# Fitting a minibinder to a SpoVK/Ycf46/Vps4 ATPase

A tyrosine sits among leucines and isoleucines on a helix of the target, a plasmid-encoded AAA+-type ATPase of the SpoVK/Ycf46/Vps4 family from Nostocaceae. The sequence used here may represent just one domain. The binder has 72 residues, forming an N-terminal loop and three helices.

Target: MLNNLPMSSQLIERIFSLYEQNNPLIAVESPLQERISLLKNLTQKCINSGMNCYLWMLEDDKLYQLRMNDCELAFSEIKEYKRIAFKVVREDSFEILRFWKTSQLQGILILEGIYPWLGQGATDADSSLTAEWIKSALINIKLYNHNSCKTALLLGSNASLKSDIAGLIPTITQELPTVEEISDYLPQILPDSITQGAMRFCEVG

Starting binder: HRRSRRASSRLYRVFHRLKTFKERLDDDDDRRGGSSSAFAAANEAELAAILRQLRAMAKDDPDAAEFLRLLR

All structures here are predicted, and every verdict on binding is computed from their interfaces rather than measured.

That tyrosine is Y185, and its helix follows an acidic loop beginning at E175. Residues numbered above 72 always belong to the target, and lower-numbered target residues are identified as such. Each variant is built on the incumbent, the best design so far, and compared with it.

## 1. R6E and R69A

R6E with R69A comes out behind in the prediction. In the incumbent, loop residue R6 lies against E175 and T178, forms a salt bridge with E175 and hydrogen-bonds to the L176 backbone. R69, in helix 3, has no consistent partner. The variant cannot be placed reliably, but repulsion between the new glutamate and E175 is a reasonable suspicion.

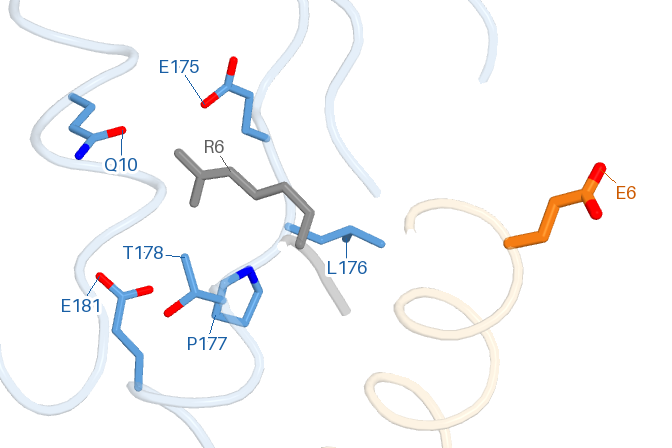
R6E, laid onto the earlier design's pose near E175, L176 and T178, with the old side chain gray, the new one orange and target residues blue. Dashes in these pictures mark polar contacts in a single prediction; the text follows the consensus of the predictions, so the two can differ.

## 2. R2H and Y12R

Together, R2H and Y12R are expected to reduce affinity. Loop residue R2 has no regular contact, whereas Y12 in helix 1 touches the target's M7, L176 and P177 and hydrogen-bonds to its E34. Arginine may be a poor substitute for that ring, although the variant's placement is too uncertain to tell.

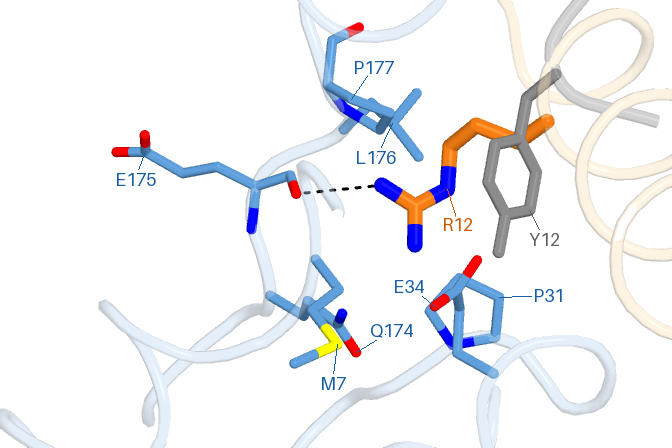
Y12R with target residues M7, E34, L176 and P177.

## 3. R6V and R52L

The prediction puts R6V with R52L behind, again without a dependable binding mode. Valine cannot supply the salt bridge of R6, while R52 in helix 2 only grazes F201 and C202. Position 6 seems the likelier cause.

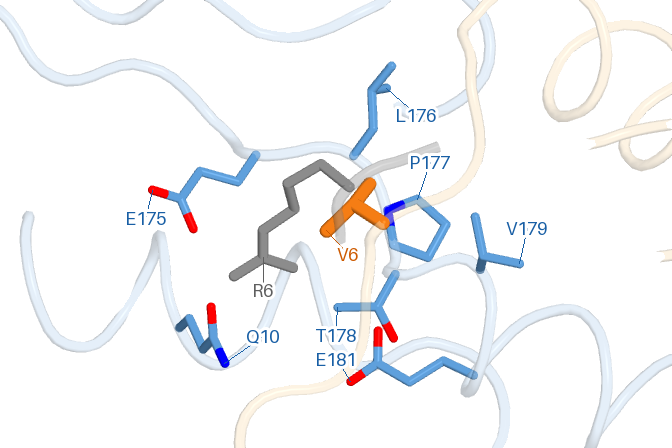
R6V, laid onto the earlier design's pose beside E175, L176 and T178.

## 4. R3S and L70V

R3S with L70V is expected to enhance affinity and becomes the incumbent. In helix 3, V70 keeps the leucine's contact with S183 and adds P187, suggesting that a compact branched side chain fits here. In the loop, S3 brushes E180, where arginine had no stable partner. The binder's K19 loosens its contact with Y185.

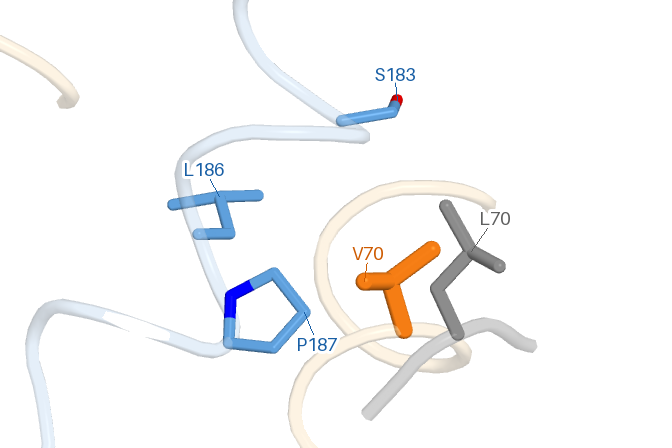
L70V beside S183, L186 and P187.

## 5. L51R and R52Y

Predicted affinity falls with L51R and R52Y. In helix 2, L51 rests against A198 and C202, and R52 skims F201 and C202; neither new residue holds a contact. The binder's L47 also loses A198, and its R55 loses C202. A charge probably suits this largely nonpolar patch poorly.

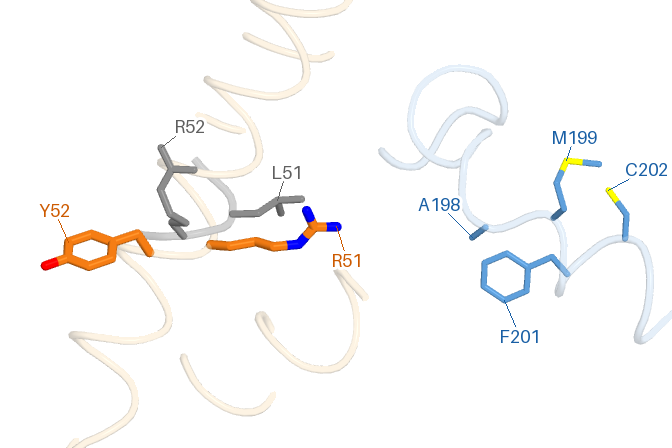
L51R and R52Y near A198, M199, F201 and C202.

## 6. F67Y and L71F

F67Y with L71F falls behind in the prediction, with no trustworthy placement. In the incumbent's helix 3, F67 meets V179, I182, S183 and L186, while L71 meets L186 and L190. Both replacements add bulk, so crowding is plausible.

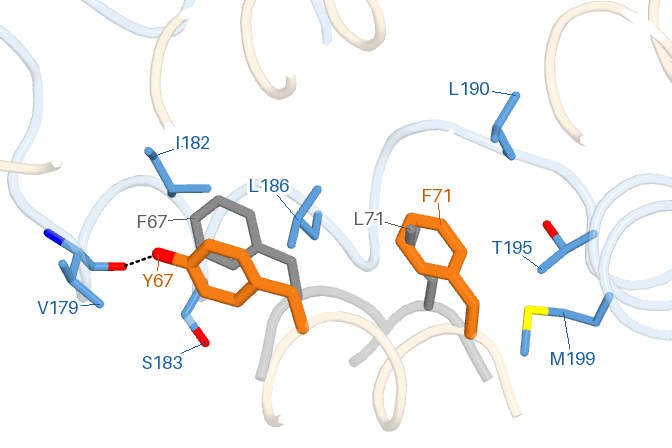
F67Y and L71F near V179, I182, L186 and L190.

## 7. R6H and H16V

R6H and H16V are expected to weaken binding. Histidine is shorter than R6 and mostly neutral, making it an unlikely partner for E175. In helix 1, valine cannot reproduce the side-chain hydrogen bond from H16 to the backbone of target Q33. The modelled arrangement is too doubtful to test either explanation.

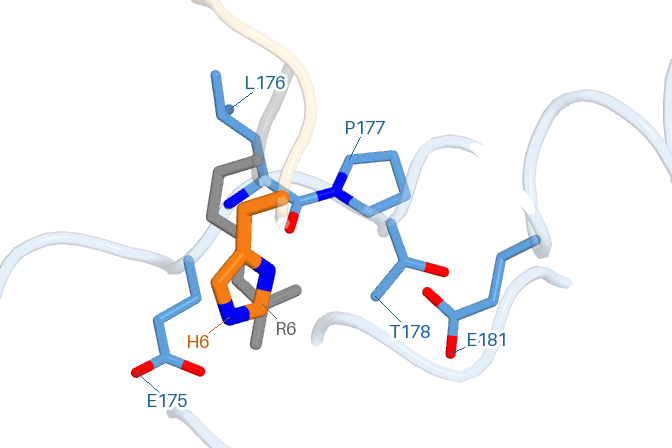
R6H with E175, L176, T178 and E181.

## 8. K19R and F39Y

K19R with F39Y comes out ahead in the prediction and is carried forward. In helix 1, K19 only skims Y185 and I189, but R19 lies against Y185 and forms a salt bridge with target E34. Arginine's longer reach may help, although H16 loses its hydrogen bond and V70 loses S183. Position 39, in helix 2, has no steady contact either way.

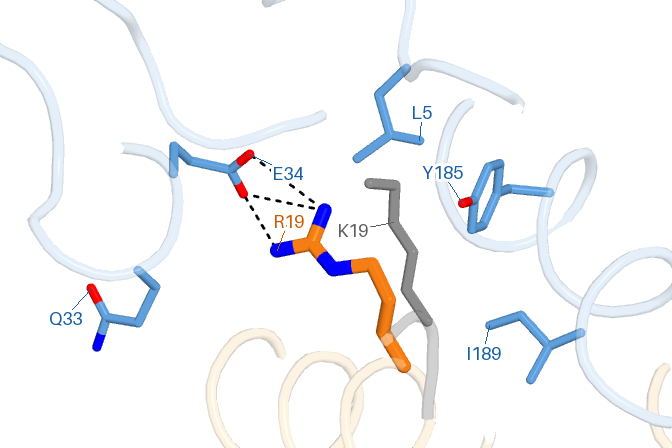
K19R with target residues E34, Y185 and I189.

## 9. S9R and R13N

Expected affinity rises with S9R and R13N, giving a new incumbent. In helix 1, R9 settles against L176, which serine scarcely reached. N13 hydrogen-bonds to target Q33, where arginine had no lasting partner. Either could contribute, as could the contacts that L25 gains with P191 and V70 regains with S183. F15 loses I189.

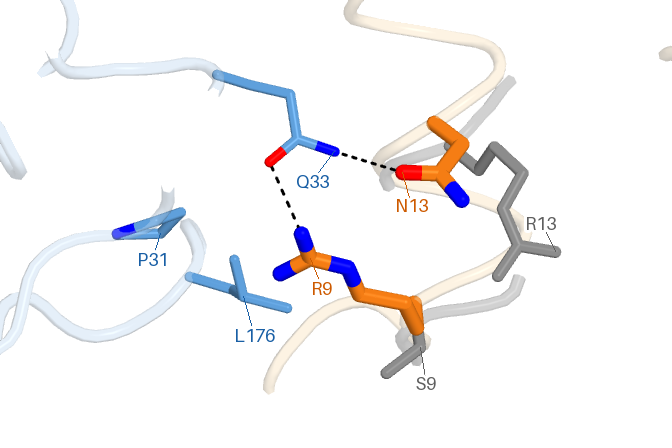
S9R and R13N with target residues P31, Q33 and L176.

## 10. R6Q and L68A

R6Q with L68A is expected to reduce affinity sharply. Q6 touches L176 but gives up arginine's backbone hydrogen bond and its contacts with E175 and T178. In helix 3, A68 loses a faint contact with M199. L51 also leaves A198, and V70 leaves S183 and P187, so the loss may reach well beyond the loop.

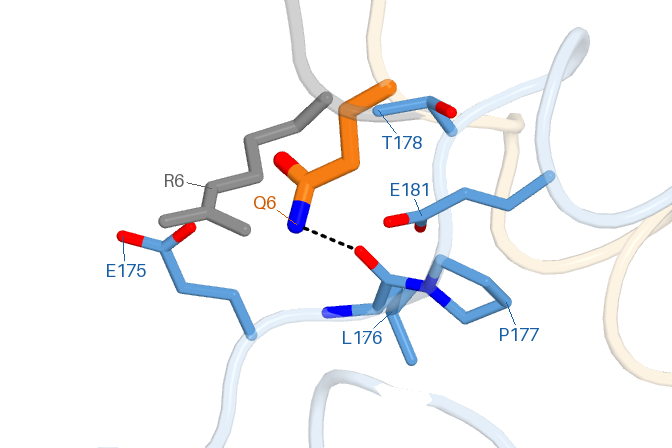
R6Q beside E175, L176 and T178.

## 11. R5M and A7L

The prediction leaves R5M with A7L far behind. Both loop positions keep their backbone hydrogen bonds, to V179 and P177 respectively, and L7 adds packing against P177, T178, V179 and I182. The binder's E66 gains V179, but L25 loses P191 and I194, and R55 loses its hydrogen bond to the C202 backbone. Extra bulk in the loop may shift the helices.

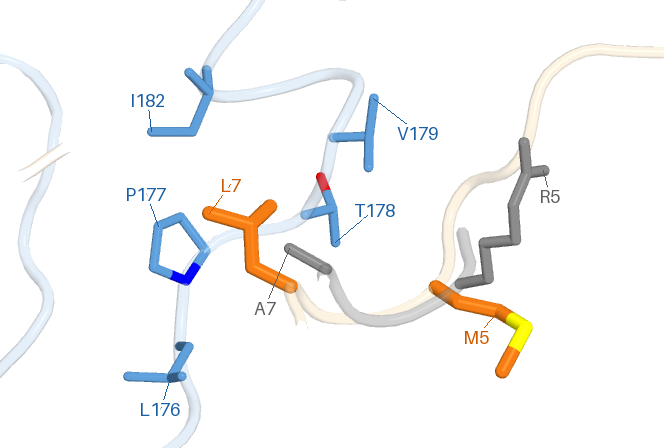
A7L and R5M along P177, T178, V179 and I182.

## 12. L18F and K22R

L18F with K22R is expected to enhance affinity and takes over as incumbent. In helix 1, F18 makes firm contact with L186 and L190, apparently filling space that leucine left. R22 retains lysine's contact with I189, adds a hydrogen bond to its backbone and reaches I194. Elsewhere L47 gains T195, while L25 loses P191 and F67 loses S183.

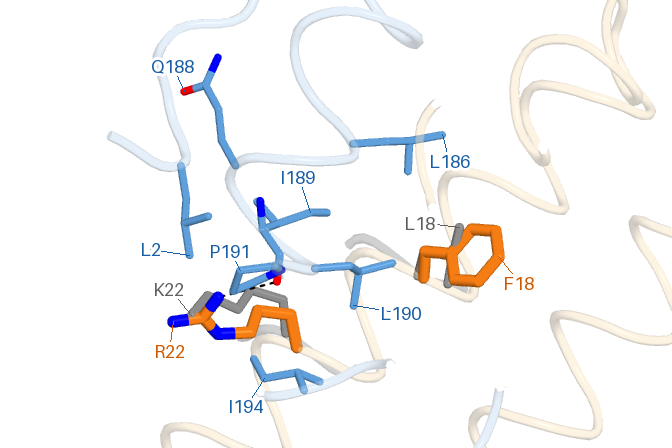
K22R and L18F near L186, I189, L190 and I194.

## 13. F15W, F18W, D63W and V70E

Combining F15W, F18W, D63W and V70E brings a large predicted loss and no reliable complex. In the incumbent, F15 nestles among the target's L5, I182, Y185 and L186, and F18 lies alongside. In helix 3, D63 touches V179, and V70 meets S183 and P187. The tryptophans may overfill this surface, and glutamate puts a charge in place of valine, but their effects cannot be separated.

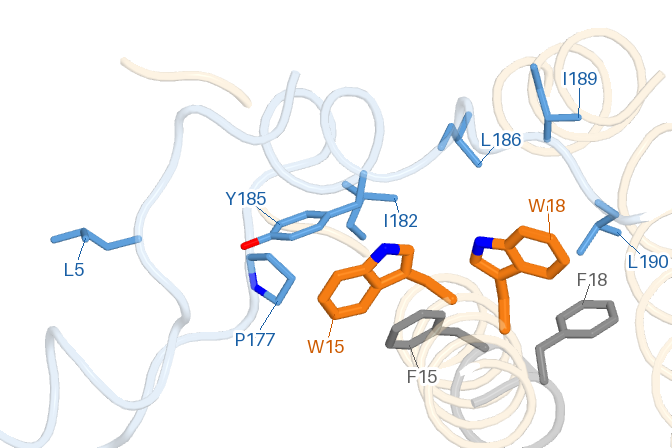
F15W and F18W with target residues L5, I182, Y185, L186 and L190.

## 14. R19Q and L47F

R19Q with L47F trails far behind in the prediction. Q19 touches I189 but gives up the salt bridge with target E34. In helix 2, F47 keeps leucine's contacts with I194, T195 and A198 and adds L190. Nearby, F21 trades L190 for P191, R22 loses I194 and E44 loses G197. Either the missing charge or displacement by the larger ring could be responsible.

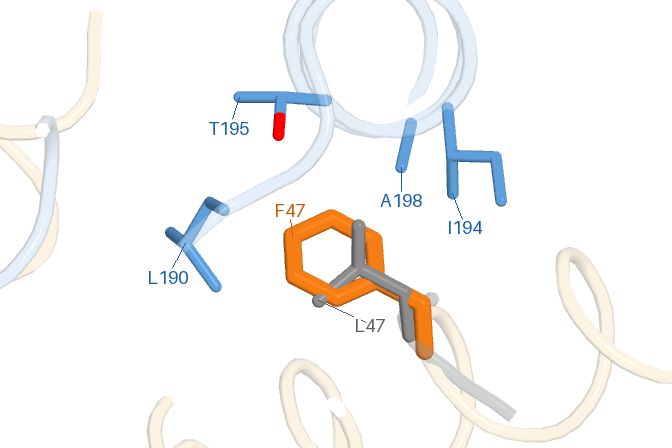
L47F among L190, I194, T195 and A198.

## 15. A7L and E44L

A7L, now paired with E44L, is expected to reduce affinity. L7 again keeps its backbone hydrogen bond and adds nonpolar contacts. In helix 2, L44 stays against G197 and A198 but loses glutamate's salt bridge with R200, hydrogen bond to the A198 backbone and contact with F201. Those losses are plausible causes, though A7L remains suspect too.

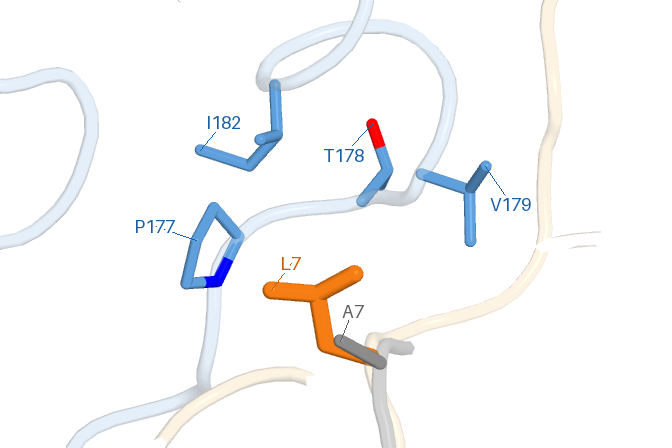
A7L beside P177, T178, V179 and I182.

## 16. S8A, R9L, R22Y and L47I

Predicted affinity drops steeply with S8A, R9L, R22Y and L47I, and the binder's position becomes uncertain. In the incumbent, S8 and R9 only brush L176, R22 hydrogen-bonds to the I189 backbone, and L47 meets I194, T195 and A198. Tyrosine and isoleucine may fit those last sites badly, but no single replacement can be blamed.

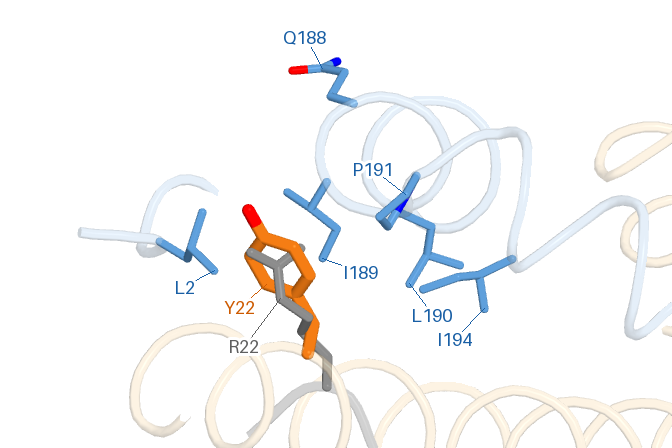
R22Y near I189, L190, P191 and I194.

## 17. F15Y and F67W

F15Y with F67W comes out well behind in the prediction, by a large margin. Y15 keeps the target's L5, I182 and Y185 but loses L186. W67 keeps I182 and L186 and exchanges V179 for S183, which V70 loses. A hydroxyl in a nonpolar pocket and a wider ring nearby could each disturb the fit.

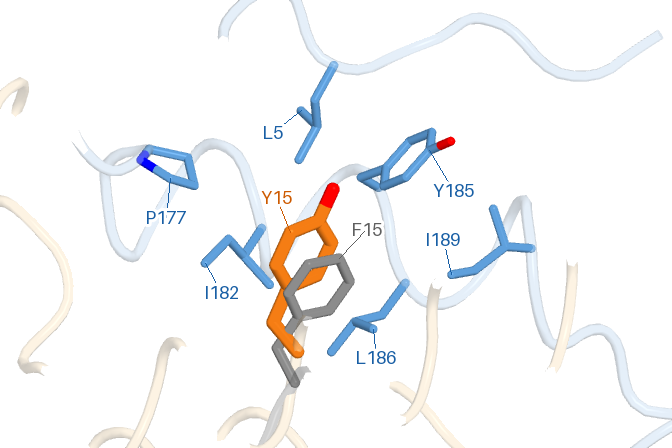
F15Y with target residues L5, I182, Y185 and L186.

## 18. L51I, D63A, F67V and R72Q

The combination of L51I, D63A, F67V and R72Q is expected to enhance affinity and is kept. I51 retains M199 and C202 but not A198, A63 still touches V179, and terminal Q72 firms up a faint contact with M199. V67 keeps only I182, and L71 loses L186. Meanwhile R6 gains a salt bridge with E181, L11 reaches I182 and F15 reaches P177. Less bulk on helix 3 may let the loop and helix 1 seat better, though no replacement is isolated.

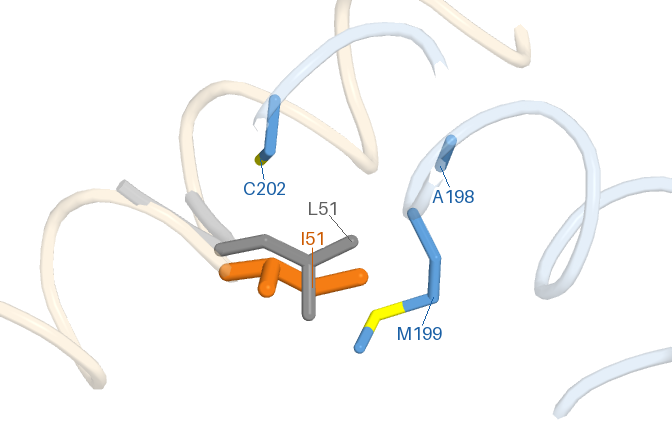
L51I beside A198, M199 and C202.

## The final design

Variant 18 is the best overall, far ahead of the start in predicted affinity and with a confidently modelled interface. It carries R3S, S9R, R13N, L18F, K19R, K22R, F39Y, L51I, D63A, F67V, L70V and R72Q.

Final binder: HRSSRRASRRLYNVFHRFRTFRERLDDDDDRRGGSSSAYAAANEAELAAIIRQLRAMAKDDPAAAEVLRVLQ

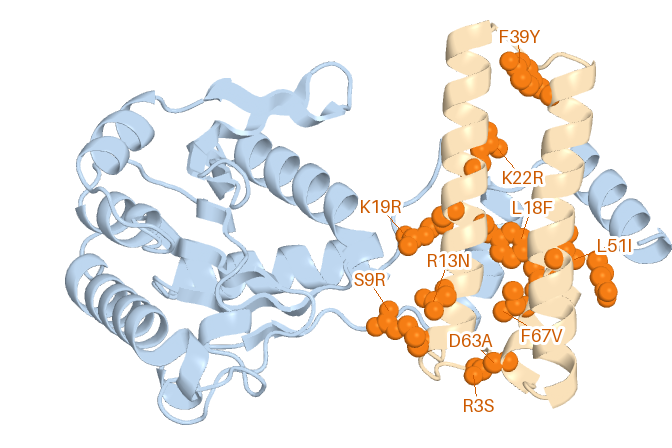
The final complex, with the target pale blue, the binder pale orange and side chains that differ from the start as orange spheres.

## What this target wants

Because replacements always come in groups, these preferences are inferences. Along the target's acidic loop, the predictions favor backbone pairing through binder positions 3, 5 and 7, with arginine at 6 and alanine at 7.

On helix 1, they favor phenylalanines at 15 and 18 against the nonpolar surface around Y185 and L186. Polar partners surround them: Y12 and R19 for target E34, N13 for target Q33, and R22 for the I189 backbone. On helix 2, they favor glutamate at 44 and aliphatic residues at 47 and 51, facing the stretch from I194 to C202. On helix 3, compact side chains at 63, 67 and 70 fare well, with leucine at 71.

The predictions argue against removing the charge at 6 or 19, adding one at 51 or 70, or enlarging the side chains at 7, 15, 47 and 67. Extra local contacts alone do not guarantee better predicted binding.